The starting design is a nanobody that sits against a bacterial polymerase beta nucleotidyltransferase domain-containing protein. All structures and binding changes described here are computed predictions, not measurements.

Target sequence: MNYIADKIKHELGKRNIPVLKLILFGSRARGDERADSDWDILAVTGRTVEWKEKREIWFELSSALSEQGLSVDIMIKSDEEFSRDSSDKGKVSYYSCKEGVML

Starting nanobody: QVQLVESGGGLVQAGGSLRLSCAASGSIDRIYAMGWYRQAPGKQRELVAAIASGGSTDYADSVKGRFTISRDNAKNTVYLQMNSLKPGDTAVYYCNLLARVRGRALEYWGQGTQVTVSS

This is the structural model for those sequences.
Amino acid sequence: MNYIADKIKHELGKRNIPVLKLILFGSRARGDERADSDWDILAVTGRTVEWKEKREIWFELSSALSEQGLSVDIMIKSDEEFSRDSSDKGKVSYYSCKEGVML
Amino acid sequence: QVQLVESGGGLVQAGGSLRLSCAASGSIDRIYAMGWYRQAPGKQRELVAAIASGGSTDYADSVKGRFTISRDNAKNTVYLQMNSLKPGDTAVYYCNLLARVRGRALEYWGQGTQVTVSS
Repeated sequence: MNYIADKIKHELGKRNIPVLKLILFGSRARGDERADSDWDILAVTGRTVEWKEKREIWFELSSALSEQGLSVDIMIKSDEEFSRDSSDKGKVSYYSCKEGVML
Repeated sequence: QVQLVESGGGLVQAGGSLRLSCAASGSIDRIYAMGWYRQAPGKQRELVAAIASGGSTDYADSVKGRFTISRDNAKNTVYLQMNSLKPGDTAVYYCNLLARVRGRALEYWGQGTQVTVSS
């Protein structure tokens, strides 16, 4: 897990994106994962990240982590977006607050 | 072998509505995001809306409040409900898929569907 968190912090750091929280959620946070389950990670950031940057981050992280046999889905929300969305059951912020494990 | 099938475009009067759909088919390990881009003549292709796994959505400022993106996970299908259409929305709309396929992070594009909004 530390390896995944370190890679995420490195990639976002290269882009001057402050990382306020990294939250593991989903089956691995609940403890009901299969061996081949994805790692579901939410990065709460200190600035808004536009969709174009989110795509590039996804490509870079997915490629780097898959070389190590890790399937990671990263989701990015600014601190403001995270706070606003935390009570909405259709949003990842809701589940990360309810079941998340801080990294 | 991944294919995107778009439908729902056409000609509509200003103030009208259209609903676009795009279905992803083929062997896909996991979908990260689906969405819509558009390109008007003489302009660059621009994001309209995207929906990521986990339900997070992003919209271009020019369409907020008028367009709604949604996804049917069971069908790997994304929808764009376009309301209060304006002549400035006239463009070719392209479905976009970000997915892991055979362990690789890949991007796929639809063929595009024309949306024309008349005065």

Numbering is sequential along each chain, not by an antibody scheme. Binder Tyr32, Ala33, Leu98 and Ala105, among others, cover a helical patch formed by target Trp51, Trp58 and Phe59. Binder Arg30 forms salt bridges with target Asp38, Asp40 and Asp73, binder Arg100 with target Asp38, and binder Glu107 with target Arg55. Each mutant is built on and compared with the reference, the best design so far.

## Mutant 1

Tyrosine in place of both binder Arg30 and Leu106 is predicted to destabilize the complex greatly. No reliable pose emerges. Leu106 is peripheral, but neutral Tyr30 cannot reproduce the arginine's salt bridges to the target aspartates, a likely cost.

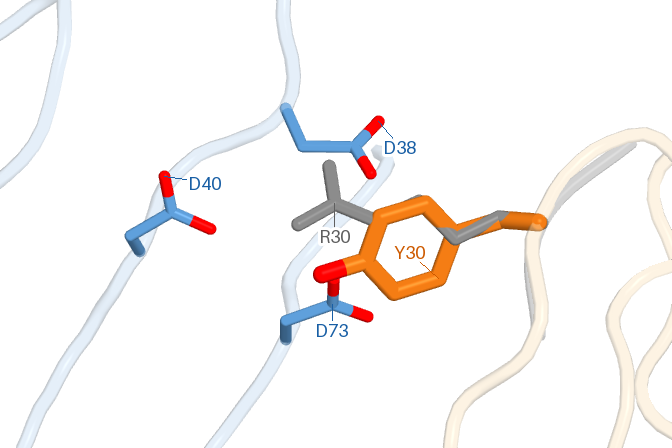
Tyrosine in place of Arg30, overlaid on the reference pose near target Asp38, Asp40 and Asp73, with the old side chain gray, the new orange and target residues blue. In every panel, a dashed line is a polar contact in that particular model; the text counts only contacts that most of the models share.

## Mutant 2

With valine in place of binder Ala105 and arginine in place of Leu106, one would expect far weaker binding. Ala105 rests on target Trp58 and Phe59, which Leu106 grazes. Added bulk or charge may fit poorly there, but the mutant's placement is too uncertain to tell.

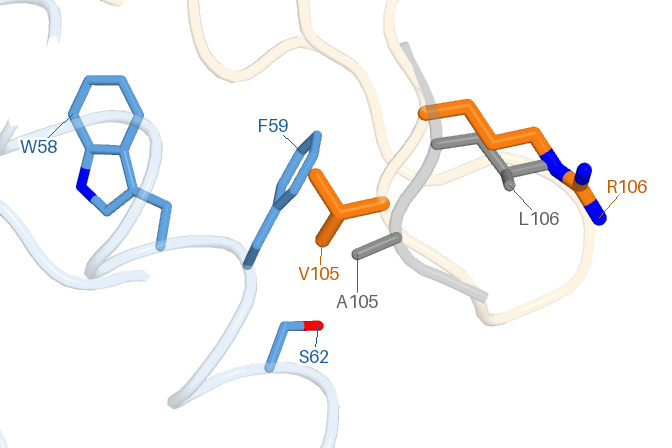
Valine in place of Ala105 and arginine in place of Leu106, near target Trp58 and Phe59.

## Mutant 3

For arginine in place of binder Ser53 and glutamate in place of Ser56, the model expects binding to rise. Both CDR2 serines only skim the target. Glu56 remains a marginal contact, while Arg53 reaches target Asp40 and Asp73, forming salt bridges that plausibly explain the gain. This mutant becomes the reference.

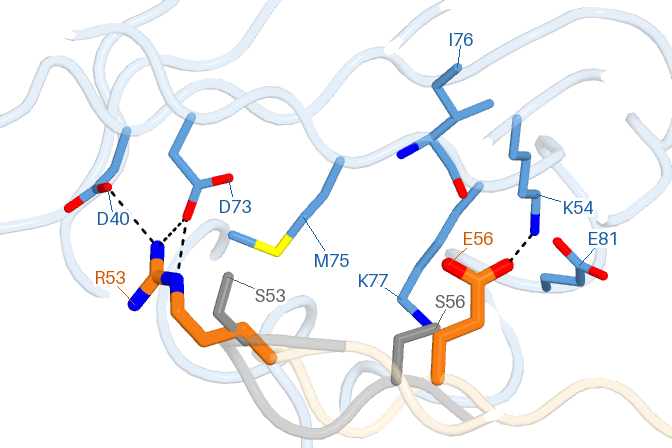
Arginine in place of Ser53 and glutamate in place of Ser56, near target Asp40, Asp73 and Lys77.

## Mutant 4

Leucine in place of binder Tyr32, with alanine in place of Glu107, is predicted to destabilize the complex. Position 32 leaves target Trp58, the salt bridge from 107 to target Arg55 disappears, and the pose shifts. Either loss could be responsible.

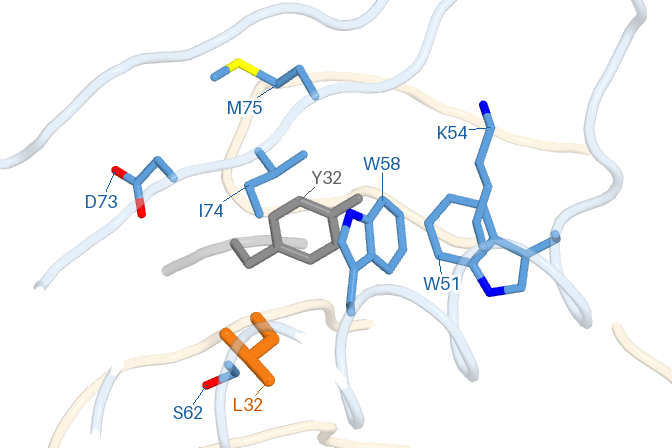
Leucine in place of Tyr32, near target Trp58 and Ser62.

## Mutant 5

Glutamate in place of binder Gly55, with proline in place of Leu106, would be expected to bind far more weakly. Both positions touch the target only lightly before and after. Binder Tyr37 and Leu98 lose hold of target Trp51, but the contacts do not explain so large a drop.

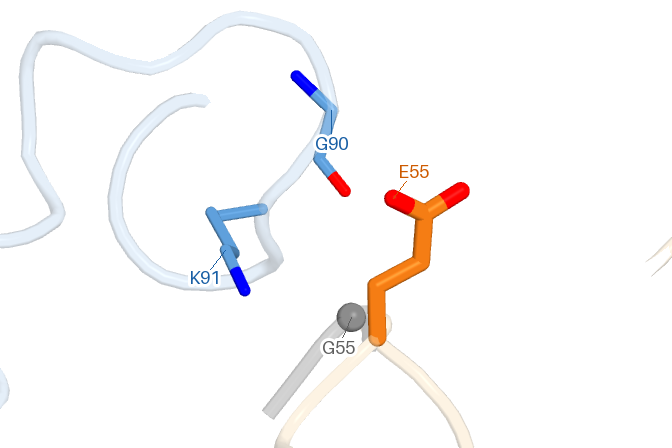
Glutamate in place of Gly55, near target Gly90 and Lys91.

## Mutant 6

For tryptophan in place of binder Tyr32 and glutamate in place of Ala99, the model expects binding to hold roughly steady. Trp32 keeps target Trp58, spreads onto Trp51, Lys54, Arg55 and Met75, and hydrogen-bonds to the Ile74 backbone. Binder position 99 stays peripheral. A larger ring seems tolerated, but the reference stands.

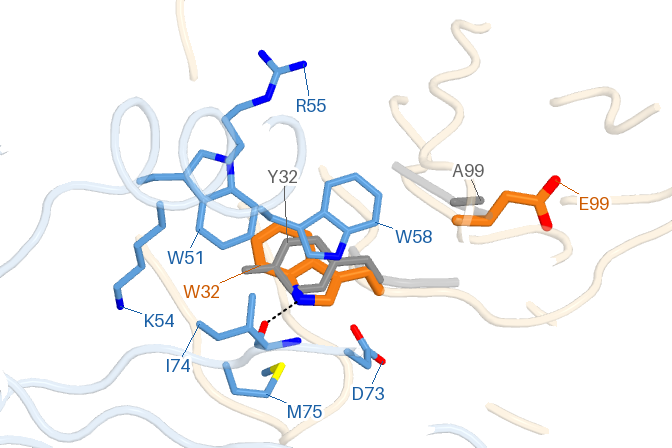
Tryptophan in place of Tyr32 and glutamate in place of Ala99, near target Trp51, Trp58 and Ile74.

## Mutant 7

Valine in place of binder Tyr32, with tyrosine in place of Arg53, is predicted to destabilize the complex. Val32 still meets target Trp58. Tyr53 lies against target Met75, which probably does not compensate for the lost salt bridges to Asp40 and Asp73.

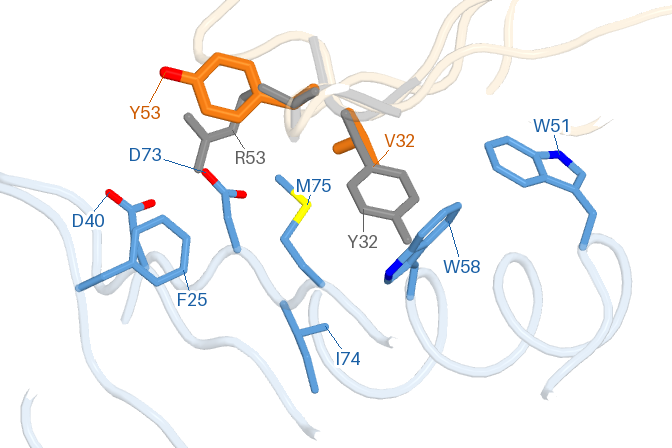
Valine in place of Tyr32 and tyrosine in place of Arg53, near target Trp58, Asp73 and Met75.

## Mutant 8

With aspartate in place of binder Ala33 and lysine in place of Asp58, one would expect tighter binding. Both positions keep contact with target Trp51. Asp33 adds a salt bridge to target Arg55, and Lys58 removes a negative charge close to target Glu50. Either change may help, and both enter the reference.

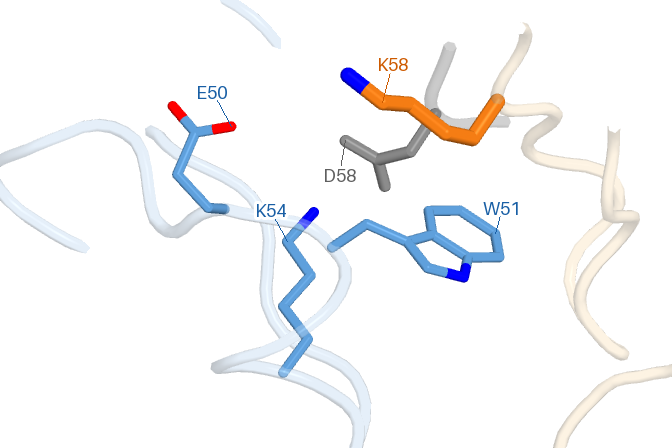
Lysine in place of Asp58, near target Glu50, Trp51 and Lys54.

## Mutant 9

For glutamate in place of binder Arg53 and aspartate in place of Glu107, the model expects binding to fall sharply. It finds no dependable pose. Glu53 would face target Asp40 and Asp73 with a repelling charge, while Asp107 shortens a partner of target Arg55.

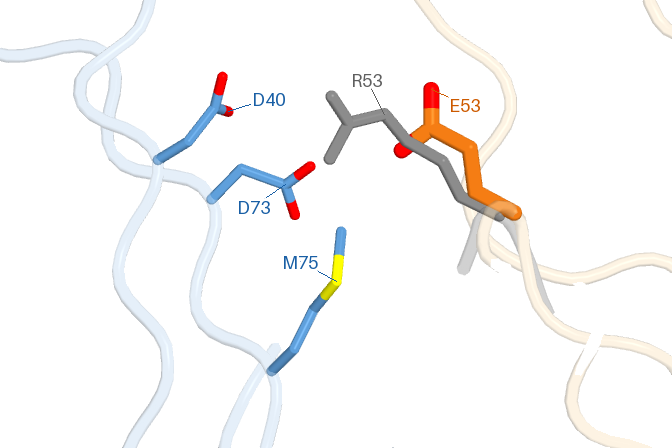
Glutamate in place of Arg53, overlaid on the reference pose near target Asp40, Asp73 and Met75.

## Mutant 10

Phenylalanine in place of binder Ile51, with leucine in place of Thr57, is predicted to destabilize the complex greatly. The original residues brush target Trp51, and their replacements make no consistent contact. Binder Arg53 loses target Asp40, so the larger side chains may act indirectly by reshaping CDR2.

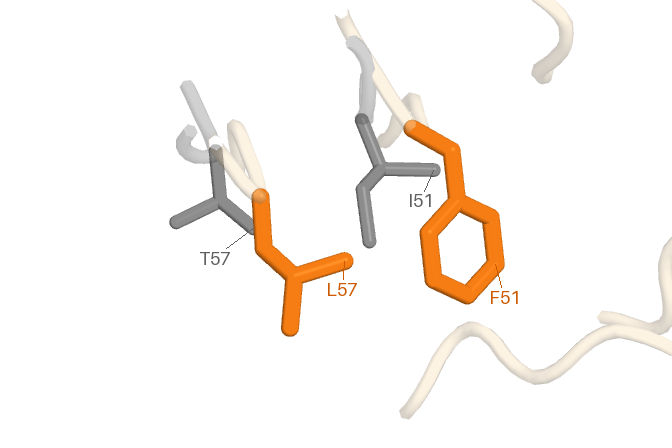
Phenylalanine in place of Ile51 and leucine in place of Thr57, with no target residue near enough to draw.

## Mutant 11

Valine in place of binder Arg53, with lysine in place of Asn96, would be expected to bind much more weakly. Val53 keeps target Met75 but gives up the salt bridges. Lys96 replaces a hydrogen bond to target Arg55 with a nearby positive charge. Both mutations appear to worsen the charge match.

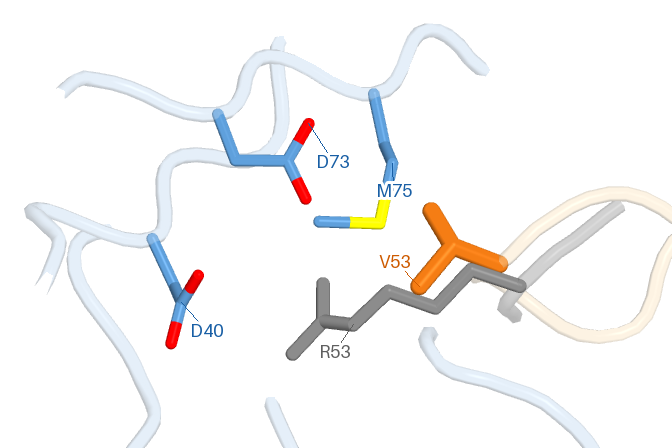
Valine in place of Arg53, near target Asp40, Asp73 and Met75.

## Mutant 12

For tryptophan in place of binder Arg100 and tyrosine in place of Leu106, the model expects binding to fall. Trp100 adds packing on target Ser62 and Ser66 but forfeits the salt bridge to Asp38, apparently a poor exchange. Binder position 106 still only grazes target Phe59.

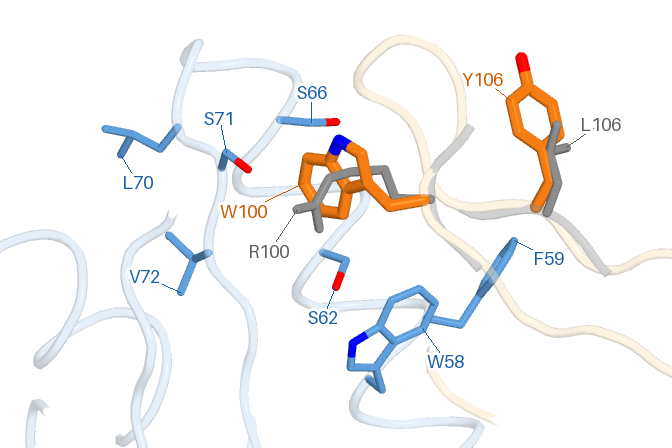
Tryptophan in place of Arg100 and tyrosine in place of Leu106, near target Trp58, Phe59, Ser62 and Ser66.

## Mutant 13

Alanine in place of binder Asp33, with aspartate in place of Glu107, is predicted to destabilize the complex greatly. Asp107 still pairs with target Arg55, but Ala33 cannot, and binder Arg53 loses target Asp40 and Met75. This suggests the charge at 33 matters, although the shorter acid at 107 may contribute.

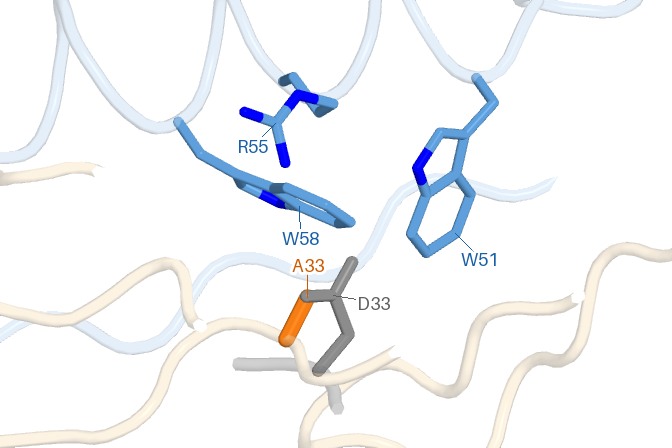
Alanine in place of Asp33, near target Trp51, Arg55 and Trp58.

## Mutant 14

With threonine in place of binder Ile51 and aspartate in place of Arg53, one would expect far weaker binding. Position 51 keeps its faint contact with target Trp51. Asp53 trades the arginine's salt bridges for a like charge beside target Asp73, the more evident liability.

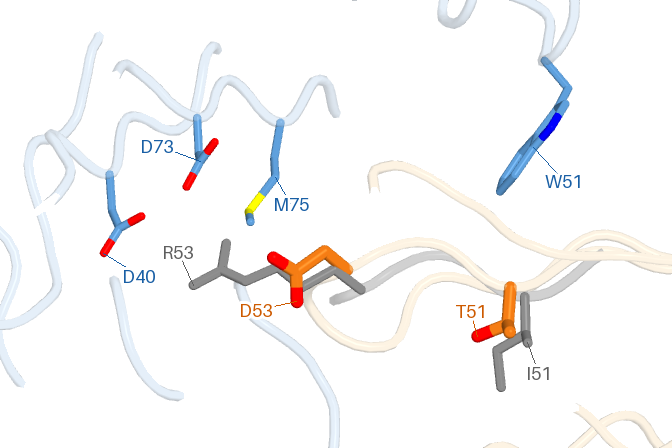
Threonine in place of Ile51 and aspartate in place of Arg53, near target Asp40, Trp51 and Asp73.

## Mutant 15

For leucine in place of binder Ala105 and alanine in place of Glu107, the model expects binding to fall steeply. Leu105 keeps target Trp58 and Phe59 and adds Ser62, while Ala107 abandons target Arg55. The lost salt bridge probably outweighs the added packing, though the leucine's bulk may itself be unfavorable.

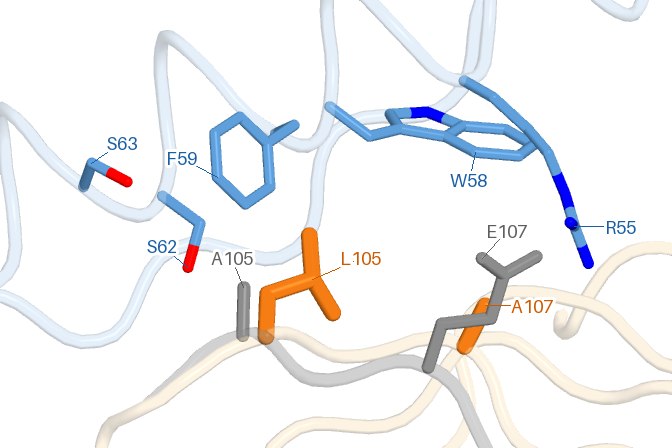
Leucine in place of Ala105 and alanine in place of Glu107, near target Arg55, Trp58 and Phe59.

## Mutant 16

Aspartate in place of binder Gly54, with proline in place of Gly55, is predicted to stabilize the complex. Gly54 offers only a backbone hydrogen bond to target Val92. Asp54 hydrogen-bonds to target Lys91 and the Val92 backbone, packs against both and Met75, and pairs with Lys77, despite nearby Asp85. Binder Pro55 makes little contact but may stiffen the loop. Both mutations enter the reference.

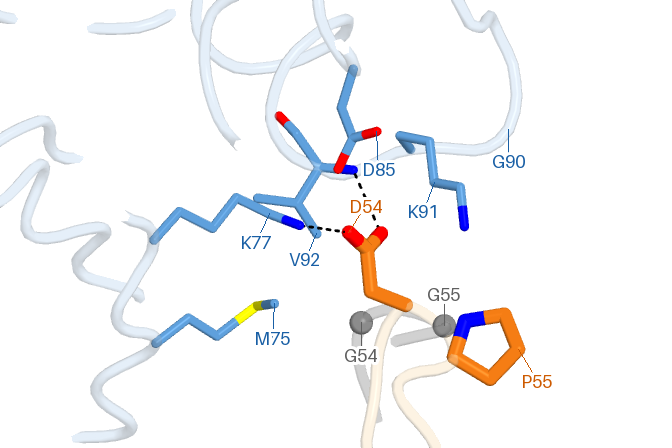
Aspartate in place of Gly54 and proline in place of Gly55, near target Lys77, Asp85, Lys91 and Val92.

## Mutant 17

Threonine in place of binder Tyr32, with phenylalanine in place of Arg100, would be expected to bind far more weakly. Thr32 retains target Trp58 but loses Arg55. Phe100 lies against target Trp58, Ser62 and Asp73, without the salt bridge to Asp38. Again, packing seems a poor substitute for that charge.

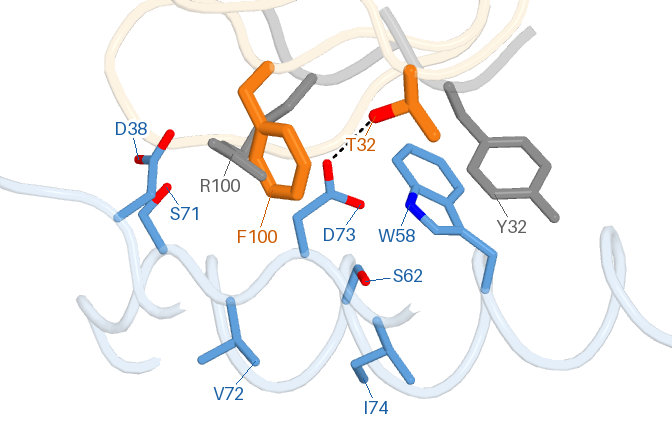
Threonine in place of Tyr32 and phenylalanine in place of Arg100, near target Asp38, Trp58 and Asp73.

## The resulting design

Mutant 16 is the best design overall, with a confidently modelled interface and far stronger predicted binding than the start. It carries Asp33, Arg53, Asp54, Pro55, Glu56 and Lys58.

Final sequence: QVQLVESGGGLVQAGGSLRLSCAASGSIDRIYDMGWYRQAPGKQRELVAAIARDPETKYADSVKGRFTISRDNAKNTVYLQMNSLKPGDTAVYYCNLLARVRGRALEYWGQGTQVTVSS

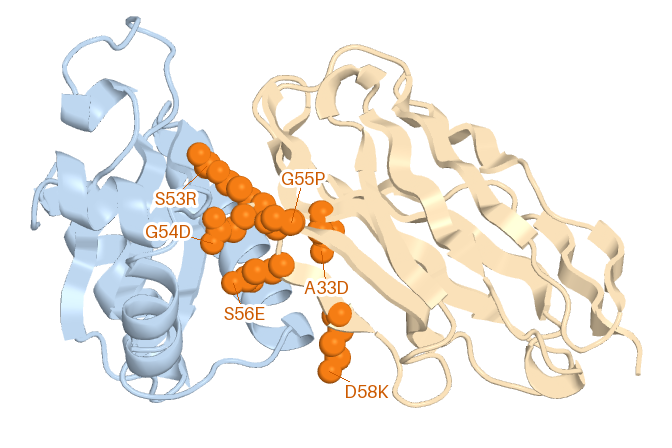
The final complex, with the target pale blue, the binder pale orange and side chains that differ from the start as orange spheres.

Every mutation was tried in a pair, so preferences at single positions are inferences. The predictions favor charge complementarity around an aromatic patch. Target Asp38, Asp40 and Asp73 are best met by arginines at binder positions 30, 53 and 100. Target Arg55 suits acidic or hydrogen-bonding partners, here binder Asp33, Glu107 and Asn96, while binder Asp54 and Glu56 pair with target Lys77. Target Trp51, Trp58 and Phe59 are well covered by a large aromatic residue at binder position 32, together with Leu98 and small side chains at 50, 52 and 105.

The predictions disfavor trading salt bridges for hydrophobic packing, or placing an acid at binder position 53 or a base at 96. Mutants that shrink binder Tyr32, enlarge Ala105, or alter Glu107, Ile51 or Leu106 also all lose predicted binding, although the last two residues make little contact with the target.